The target is a transglycosylase SLT domain-containing protein from Lentisphaerota, possibly a single domain of it.

Target sequence: MFVAMLLTGAAVSVAVYHEEIRDSFVDQNKYHRQIARTAAKYGVDSRLIKALIFRESRFDPNARGRFGEIGLMQIIPASAVEDWARYHGVKTPAPGLLYSPSLNIEIGTWYLAKALTRWRRYRHGIELALCQYNAGESRAVKWKPKTYEAPVLDNITIQSTRSYVETIMKKYREFCENSTLNKGLNNDKK

Starting minibinder: MKKRYRVTVERPPGEKPTPAEREIGPGNTATVVAKTKEAALARAKELFEDLPYPPKKITVEEE

The two are predicted to dock like this:
């Protein structure tokens, strides 16, 4: 599928088309076992974990972020890893081991689960948890709605965080819809 | 009763340093908690066998 180039509207259309083509080459089932195990351990929907991994690294276990983020879930060694280690009564792993898909998903999902628990009373608690994952708890607190039922997206004052949340929620809904649509197909039931 | 085990992850001989080793120096240890050495080894393998440069050897030793 190709998009004709026009002024600003054409640039946006090309960006969306390019992203859709790139996304079609991502093996979104690559770490299925690690995700399922960790989802069960921490009580997090595996489809949400997949959506987060997709946005953070596109399932590239060697991904490296500009601010020192590592691997599939783009974890930060100095803070999230230390908190996780303390919680589980273990020593902080050597940073090179954080590229392990299994360890990375374990730590990242733990941190996501912690954020989901923090916001569990909110109708849009998933969006708040994603704000916390991306921008930190203090910013998520600033953006929380005044009522438990109110939406969150319009409160997010950092455009990159709003885009982050929108992209993950869109992908999460796509995974949820595909699971429903594929229940009649044998090759997706496992 | 659970115990703490030191995990050592030995990389293959002659393999290039990982990006993290190049940036932050070499390190190949972690800790797991398990009831037995066998369970600790199984946990360590679960965590580290899928490294991008698969390890030559994974060992555990009670702390």
């Amino acid at each position: 599928m190709f998009v004709a180039m026009l002024l600003t509207g054409a640039a946006v259309s090309v960006a969306v088309y390019h992203e859709e083509i790139r996304d079609s080459f991502v093996d979104q089932n690559k770490y299925h076992r690690q995700i399922a195990r960790t989802a069960a351990k921490y009580g997090v929907d595996s489809r949400l974990i997949k959506a987060l991994i997709f946005r953070e690294s596109r399932f590239d276990p060697n991904a490296r972020g500009r601010f020192g983020e590592i691997g599939l879930m783009q974890i930060i060694p100095a803070s999230a890893v230390e908190d996780w280690a303390r919680y589980h009564g273990v020593k902080t792993p050597a940073p090179g081991l954080l590229y392990s898909p299994s360890l990375n998903i374990e730590i990242g999902t733990w941190y996501l689960a912690k954020a989901l628990t923090r916001w569990r009373r909110y109708r849009h608690g998933i969006e708040l948890a994603l704000c916390q994952y991306n921008a930190g708890e203090s910013r998520a607190v600033k953006w929380k709605p005044k009522t438990y039922e109110a939406p969150v997206l319009d409160n997010i004052t950092i455009q990159s965080t709003r885009s982050y949340v929108e992209t993950i929620m869109k992908k999460y809904r796509e995974f949820c819809e595909n699971s429903t649509l594929n229940k009649g197909l044998n090759n997706d039931k496992k | 009763m659970k115990k703490r085990y030191r995990v050592t992850v030995e990389r293959p001989p002659g393999e290039k340093p990982t990006p993290a080793e190049r940036e932050i120096g070499p390190g190949n240890t972690a800790t797991v908690v398990a009831k037995t050495k066998e369970a600790a080894l199984a946990r360590a393998k679960e965590l580290f066998e899928d490294l991008p440069y698969p390890p030559k050897k994974i060992t555990v030793e009670e702390e």

Every structure and outcome here comes from computational prediction, and none has been measured in an experiment.

## T29E on the second strand

The first mutant, T29E, is computed to be favorable and becomes the working design. The binder's Thr29 makes a backbone-to-backbone hydrogen bond with the target's Ala94, and glutamate keeps it. The new negative charge finds no partner, so the contacts do not explain the gain.

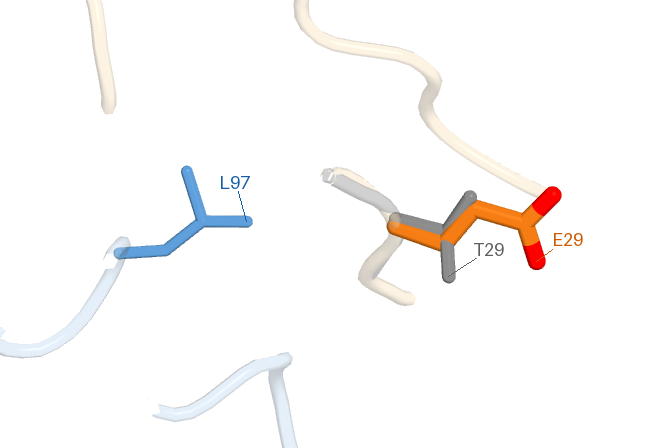
T29E near the target's Leu97, with the old side chain in gray, the new one in orange and target residues in blue. Dashes in these pictures mark polar contacts in a single prediction; the text counts only contacts that most of the models share.

## V32F on the second strand

With V32F, the modelled interface deteriorates. Valine only grazes the target's Val90, and the larger phenylalanine does no more. Elsewhere, the binder's Asp50 loses its hydrogen bond to the backbone of target Ser102, suggesting that the extra bulk disturbs the fit. Val32 stays.

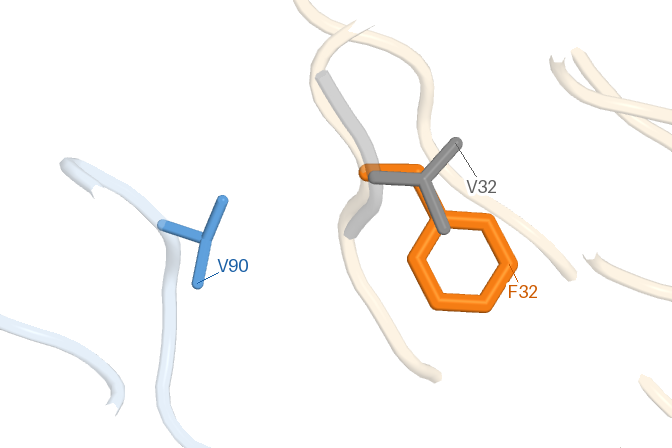
V32F beside the target's Val90.

## A20G in the first helix

A20G is computed to be strongly unfavorable. The binder's Ala20 rests against the target's Tyr99, whereas the glycine mutant cannot be placed reliably on the target. Glycine removes a methyl group and tends to loosen helices, and either effect could be responsible.

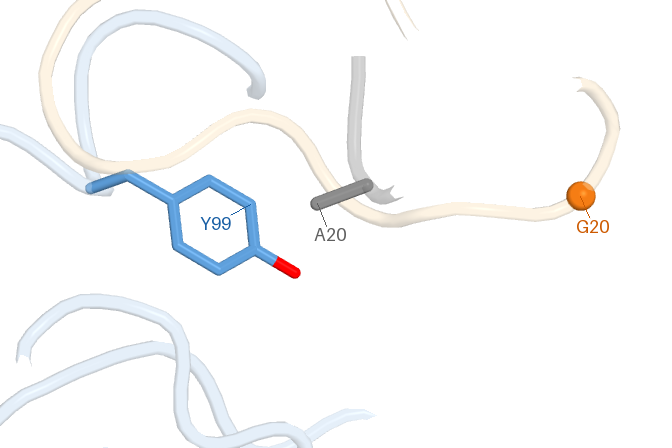
A20G laid onto the earlier design's pose, with the target's Tyr99.

## A30L on the second strand

The modelled interface deteriorates sharply with A30L. Ala30 sits against the target's Pro93, and with leucine there the prediction settles on no dependable arrangement. The likely reason is space: a methyl group fits where a longer, branched side chain may not. The alanine is kept.

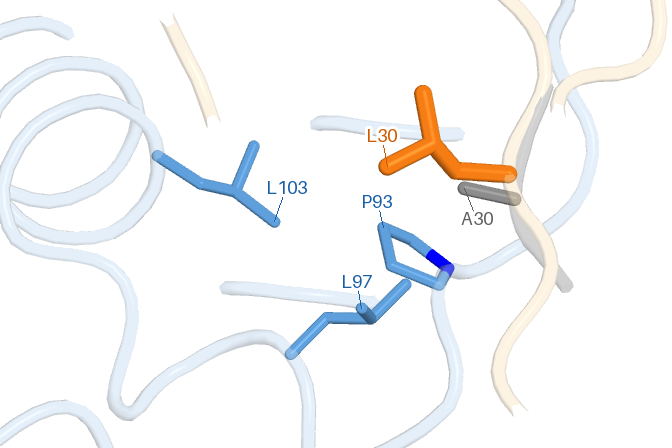
A30L with the target's Pro93, Leu97 and Leu103.

## R4I on the first strand

R4I is also computed to be very unfavorable. Arg4 hydrogen-bonds to the backbone of the target's Gly89. Isoleucine instead lies against the target's Trp84, Val90 and Pro93, and the binder adopts a different pose. New hydrophobic contacts need not help when they come with a rearranged interface.

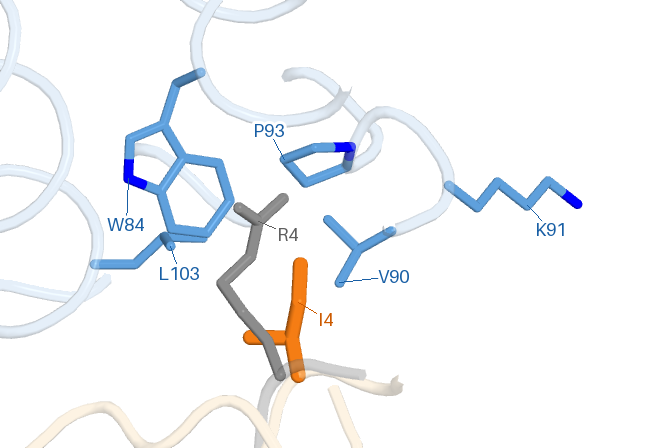
R4I with the old binder laid onto the new pose, showing the target's Trp84, Val90, Lys91, Pro93 and Leu103.

## E46L in the second helix

E46L brings a large deterioration in the modelled interface. Glu46 lies along the target's Arg37, forms a salt bridge with it, and hydrogen-bonds through its backbone to target Ser102. The leucine mutant has no reliable placement. Leucine cannot pair with a positive charge, so the missing salt bridge is a plausible cause.

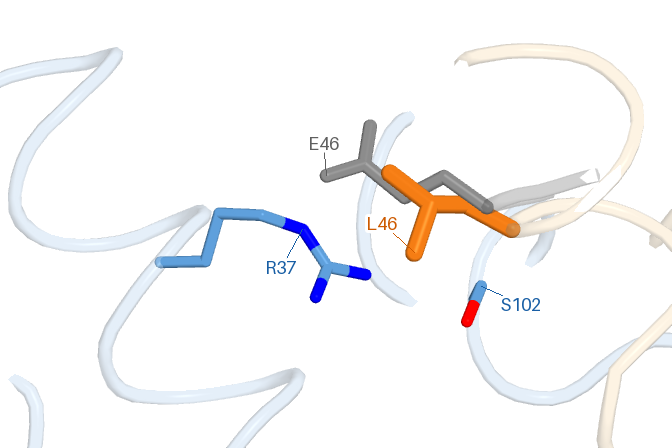
E46L laid onto the earlier design's pose, with the target's Arg37 and Ser102.

## E29R on the second strand

Reversing the charge with E29R is computed to be unfavorable, so Glu29 remains. The backbone hydrogen bond to the target's Ala94 survives, as it does with all three residues tried here. Glutamate's edge over threonine and arginine may reflect longer-range electrostatics, though no direct contact shows this.

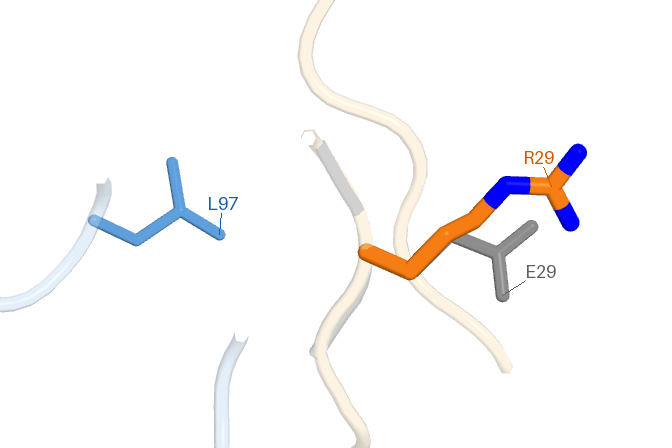
E29R near the target's Leu97.

## I24Y in the first helix

With I24Y, the modelled interface improves greatly, and the mutation joins T29E in the working design. Ile24 touches the target's Pro95 and Tyr99. Tyrosine keeps Pro95 and gives up Tyr99, while reaching the target's Ile70 and hydrogen-bonding to the backbone of its Gly68. The binder's Pro52 also gains contact with target Pro61.

Tyrosine probably suits this spot because it combines reach, a flat ring that sits well against proline, and a polar tip.

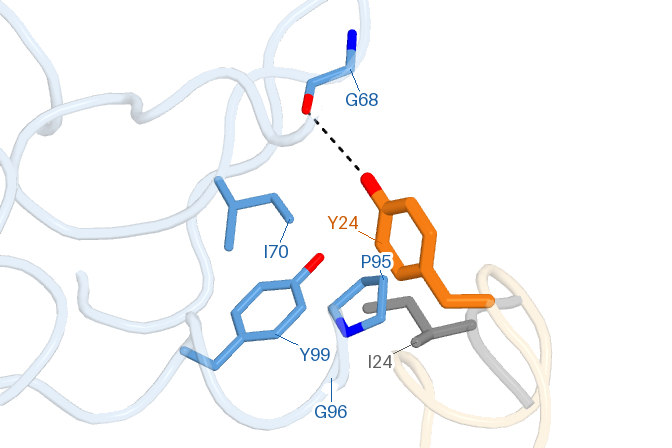
I24Y with the target's Gly68, Ile70, Pro95, Gly96 and Tyr99.

## R4E on the first strand

R4E is computed to be roughly neutral and is not adopted. Arg4 bonds to the backbone of target Gly89 but also sits near the like-charged target Lys91. Glutamate removes that repulsion and loses the bond, only brushing Gly89. The two effects may cancel, or both may be small.

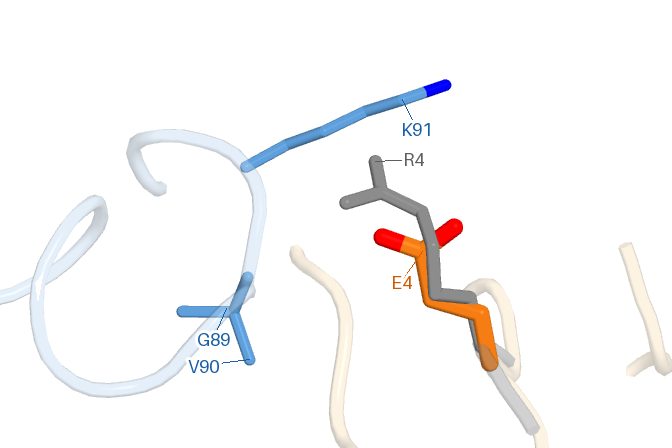
R4E with the target's Gly89, Val90 and Lys91.

## R43W in the second helix

The modelled interface deteriorates severely with R43W. Arg43 forms a salt bridge with the target's Glu106, despite lying close to the target's positive Lys41. With tryptophan, no trustworthy complex emerges. Losing the ion pair, adding a rigid bulky ring, or both could account for it.

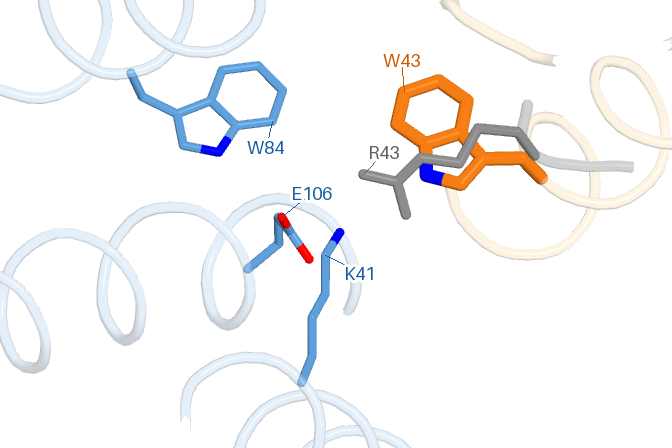
R43W with the target's Lys41, Trp84 and Glu106.

## N28Q in a loop

N28Q leaves the modelled interface about as good as before, and Asn28 stays. Both amides only skim the target's Ala94 and Leu97. Elsewhere, the binder's Leu51 gains contact with target Tyr99, while its Arg4 loses the bond to target Gly89 and its Tyr24 leaves target Ile70.

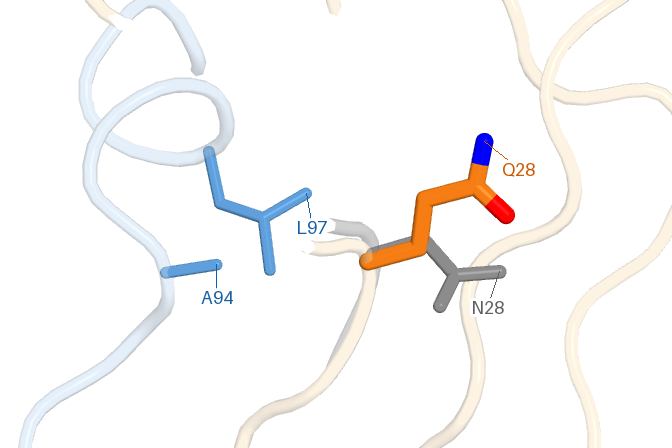
N28Q beside the target's Ala94 and Leu97.

## R4Q on the first strand

R4Q makes little computed difference, so Arg4 is retained. Glutamine keeps the hydrogen bond to the target's Gly89 backbone without placing a positive charge near its Lys91. The binder's Leu47 and Leu51 also pick up contacts with target Ser102 and Tyr99, respectively.

Arginine, glutamate and glutamine fare alike here and isoleucine much worse, which suggests that polarity matters more than charge.

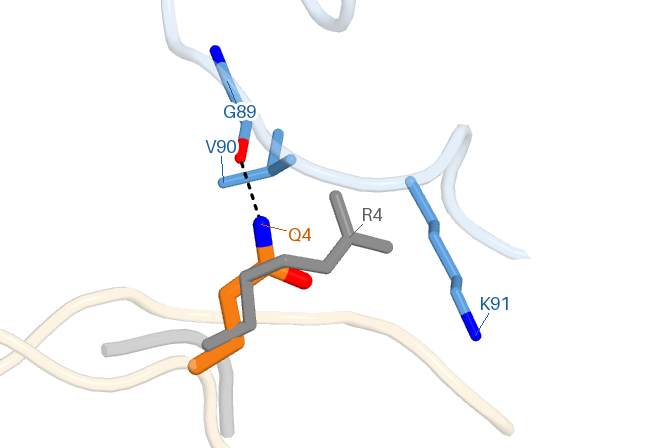
R4Q with the target's Gly89, Val90 and Lys91.

## E23R in the first helix

E23R is computed to be unfavorable. Glu23 forms a salt bridge with the target's Arg64, whereas arginine brings a like charge and hardly meets it. The binder's Tyr24 gains contact with target Tyr99, but this apparently cannot make up for the lost pair.

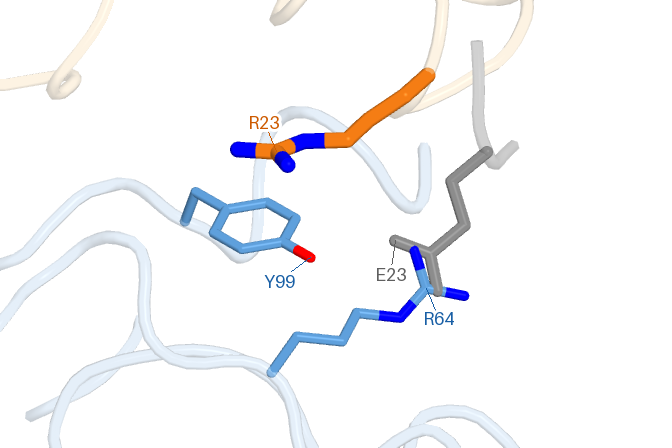
E23R with the target's Arg64 and Tyr99.

## D50Y in the loop after the second helix

D50Y causes a steep decline in the modelled interface. Asp50 hydrogen-bonds to the target's Gln34, Ser100 and Ser102, including the Ser102 backbone, and nestles against its Pro101. The tyrosine mutant cannot be positioned with confidence. A compact carboxylate can accept several closely spaced hydrogen bonds, which a large aromatic ring is unlikely to reproduce.

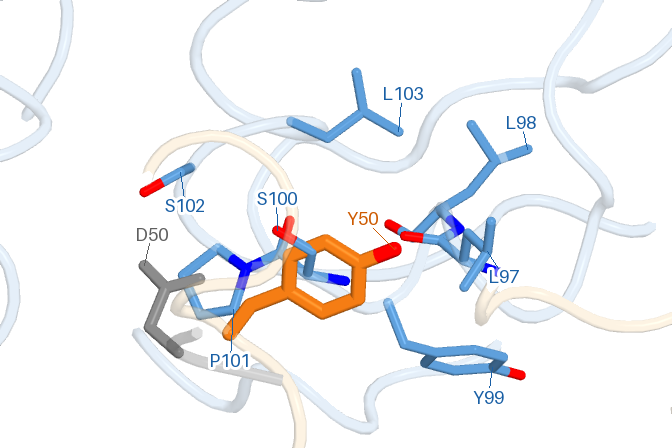
D50Y laid onto the earlier design's pose, with the target's Leu97 through Leu103.

## Y53P in the same loop

The modelled interface improves with Y53P, which enters the working design. Tyr53 has only glancing contact with the target's Asn62, and proline has no consistent target contact. Elsewhere, the binder's Thr18 and Leu51 both gain contact with target Tyr99, while its Tyr24 loses target Ile70. Proline restricts the backbone, so it may help indirectly by setting the loop's shape.

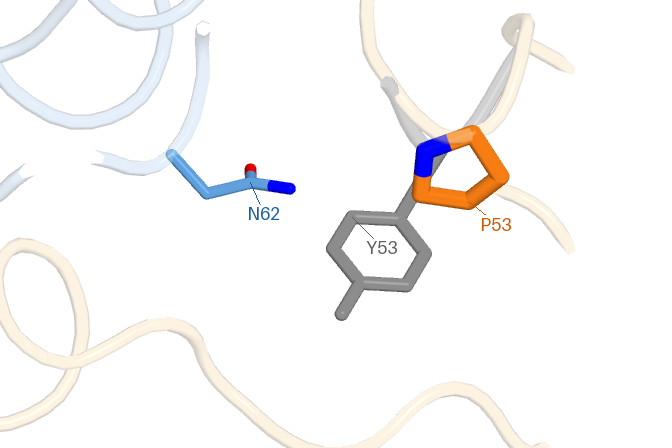
Y53P near the target's Asn62.

## L47D in the second helix

L47D is computed to be unfavorable and is set aside. Aspartate preserves the binder's backbone hydrogen bond to target Ser100 but loses leucine's contact with target Leu103. The salt bridge between binder Arg43 and target Glu106 also disappears. A short, charged side chain seems poorly matched to this hydrophobic spot.

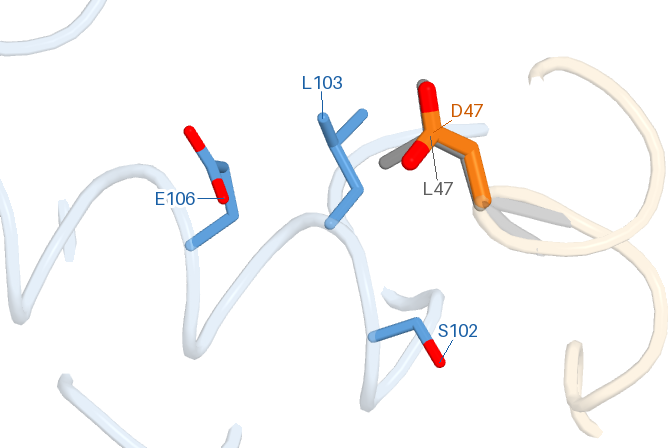
L47D with the target's Ser102, Leu103 and Glu106.

## What the target wants

The best design overall is I24Y/T29E/Y53P. It is computed to be far more favorable than the start, with a confidently predicted interface.

Final sequence: MKKRYRVTVERPPGEKPTPAEREYGPGNEATVVAKTKEAALARAKELFEDLPPPPKKITVEEE

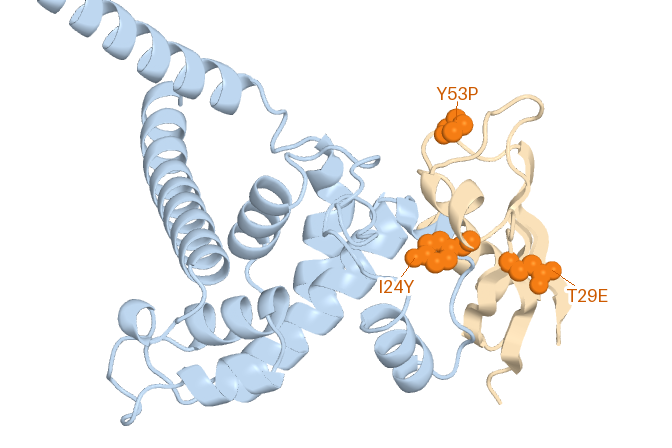
The whole final complex, with the target in pale blue, the binder in pale orange and the side chains that differ from the start as orange spheres.

The predictions favor a binder that covers the target's stretch from Pro93 to Leu103 with well-fitted side chains. That means alanine at binder positions 20 and 30, leucine at 47 against target Leu103, and tyrosine at 24, which ends up against target Pro77 and Pro95. The binder's Val9, Phe48 and Leu51 cover target Leu97, though none was varied.

Around this patch, the predictions favor matched polar partners: binder Glu23 for target Arg64, Arg43 for target Glu106, Glu46 for target Arg37, and Asp50 for the target's Gln34, Ser100 and Ser102. Glutamate at binder position 29 and proline at 53 are also preferred, apparently for indirect reasons, while position 4 accepts varied polar residues.

The computed outcomes argue against extra bulk at binder positions 30 and 32, glycine at 20, arginine at 23 or 29, aspartate at 47, and hydrophobic or aromatic replacements at 4, 43, 46 and 50.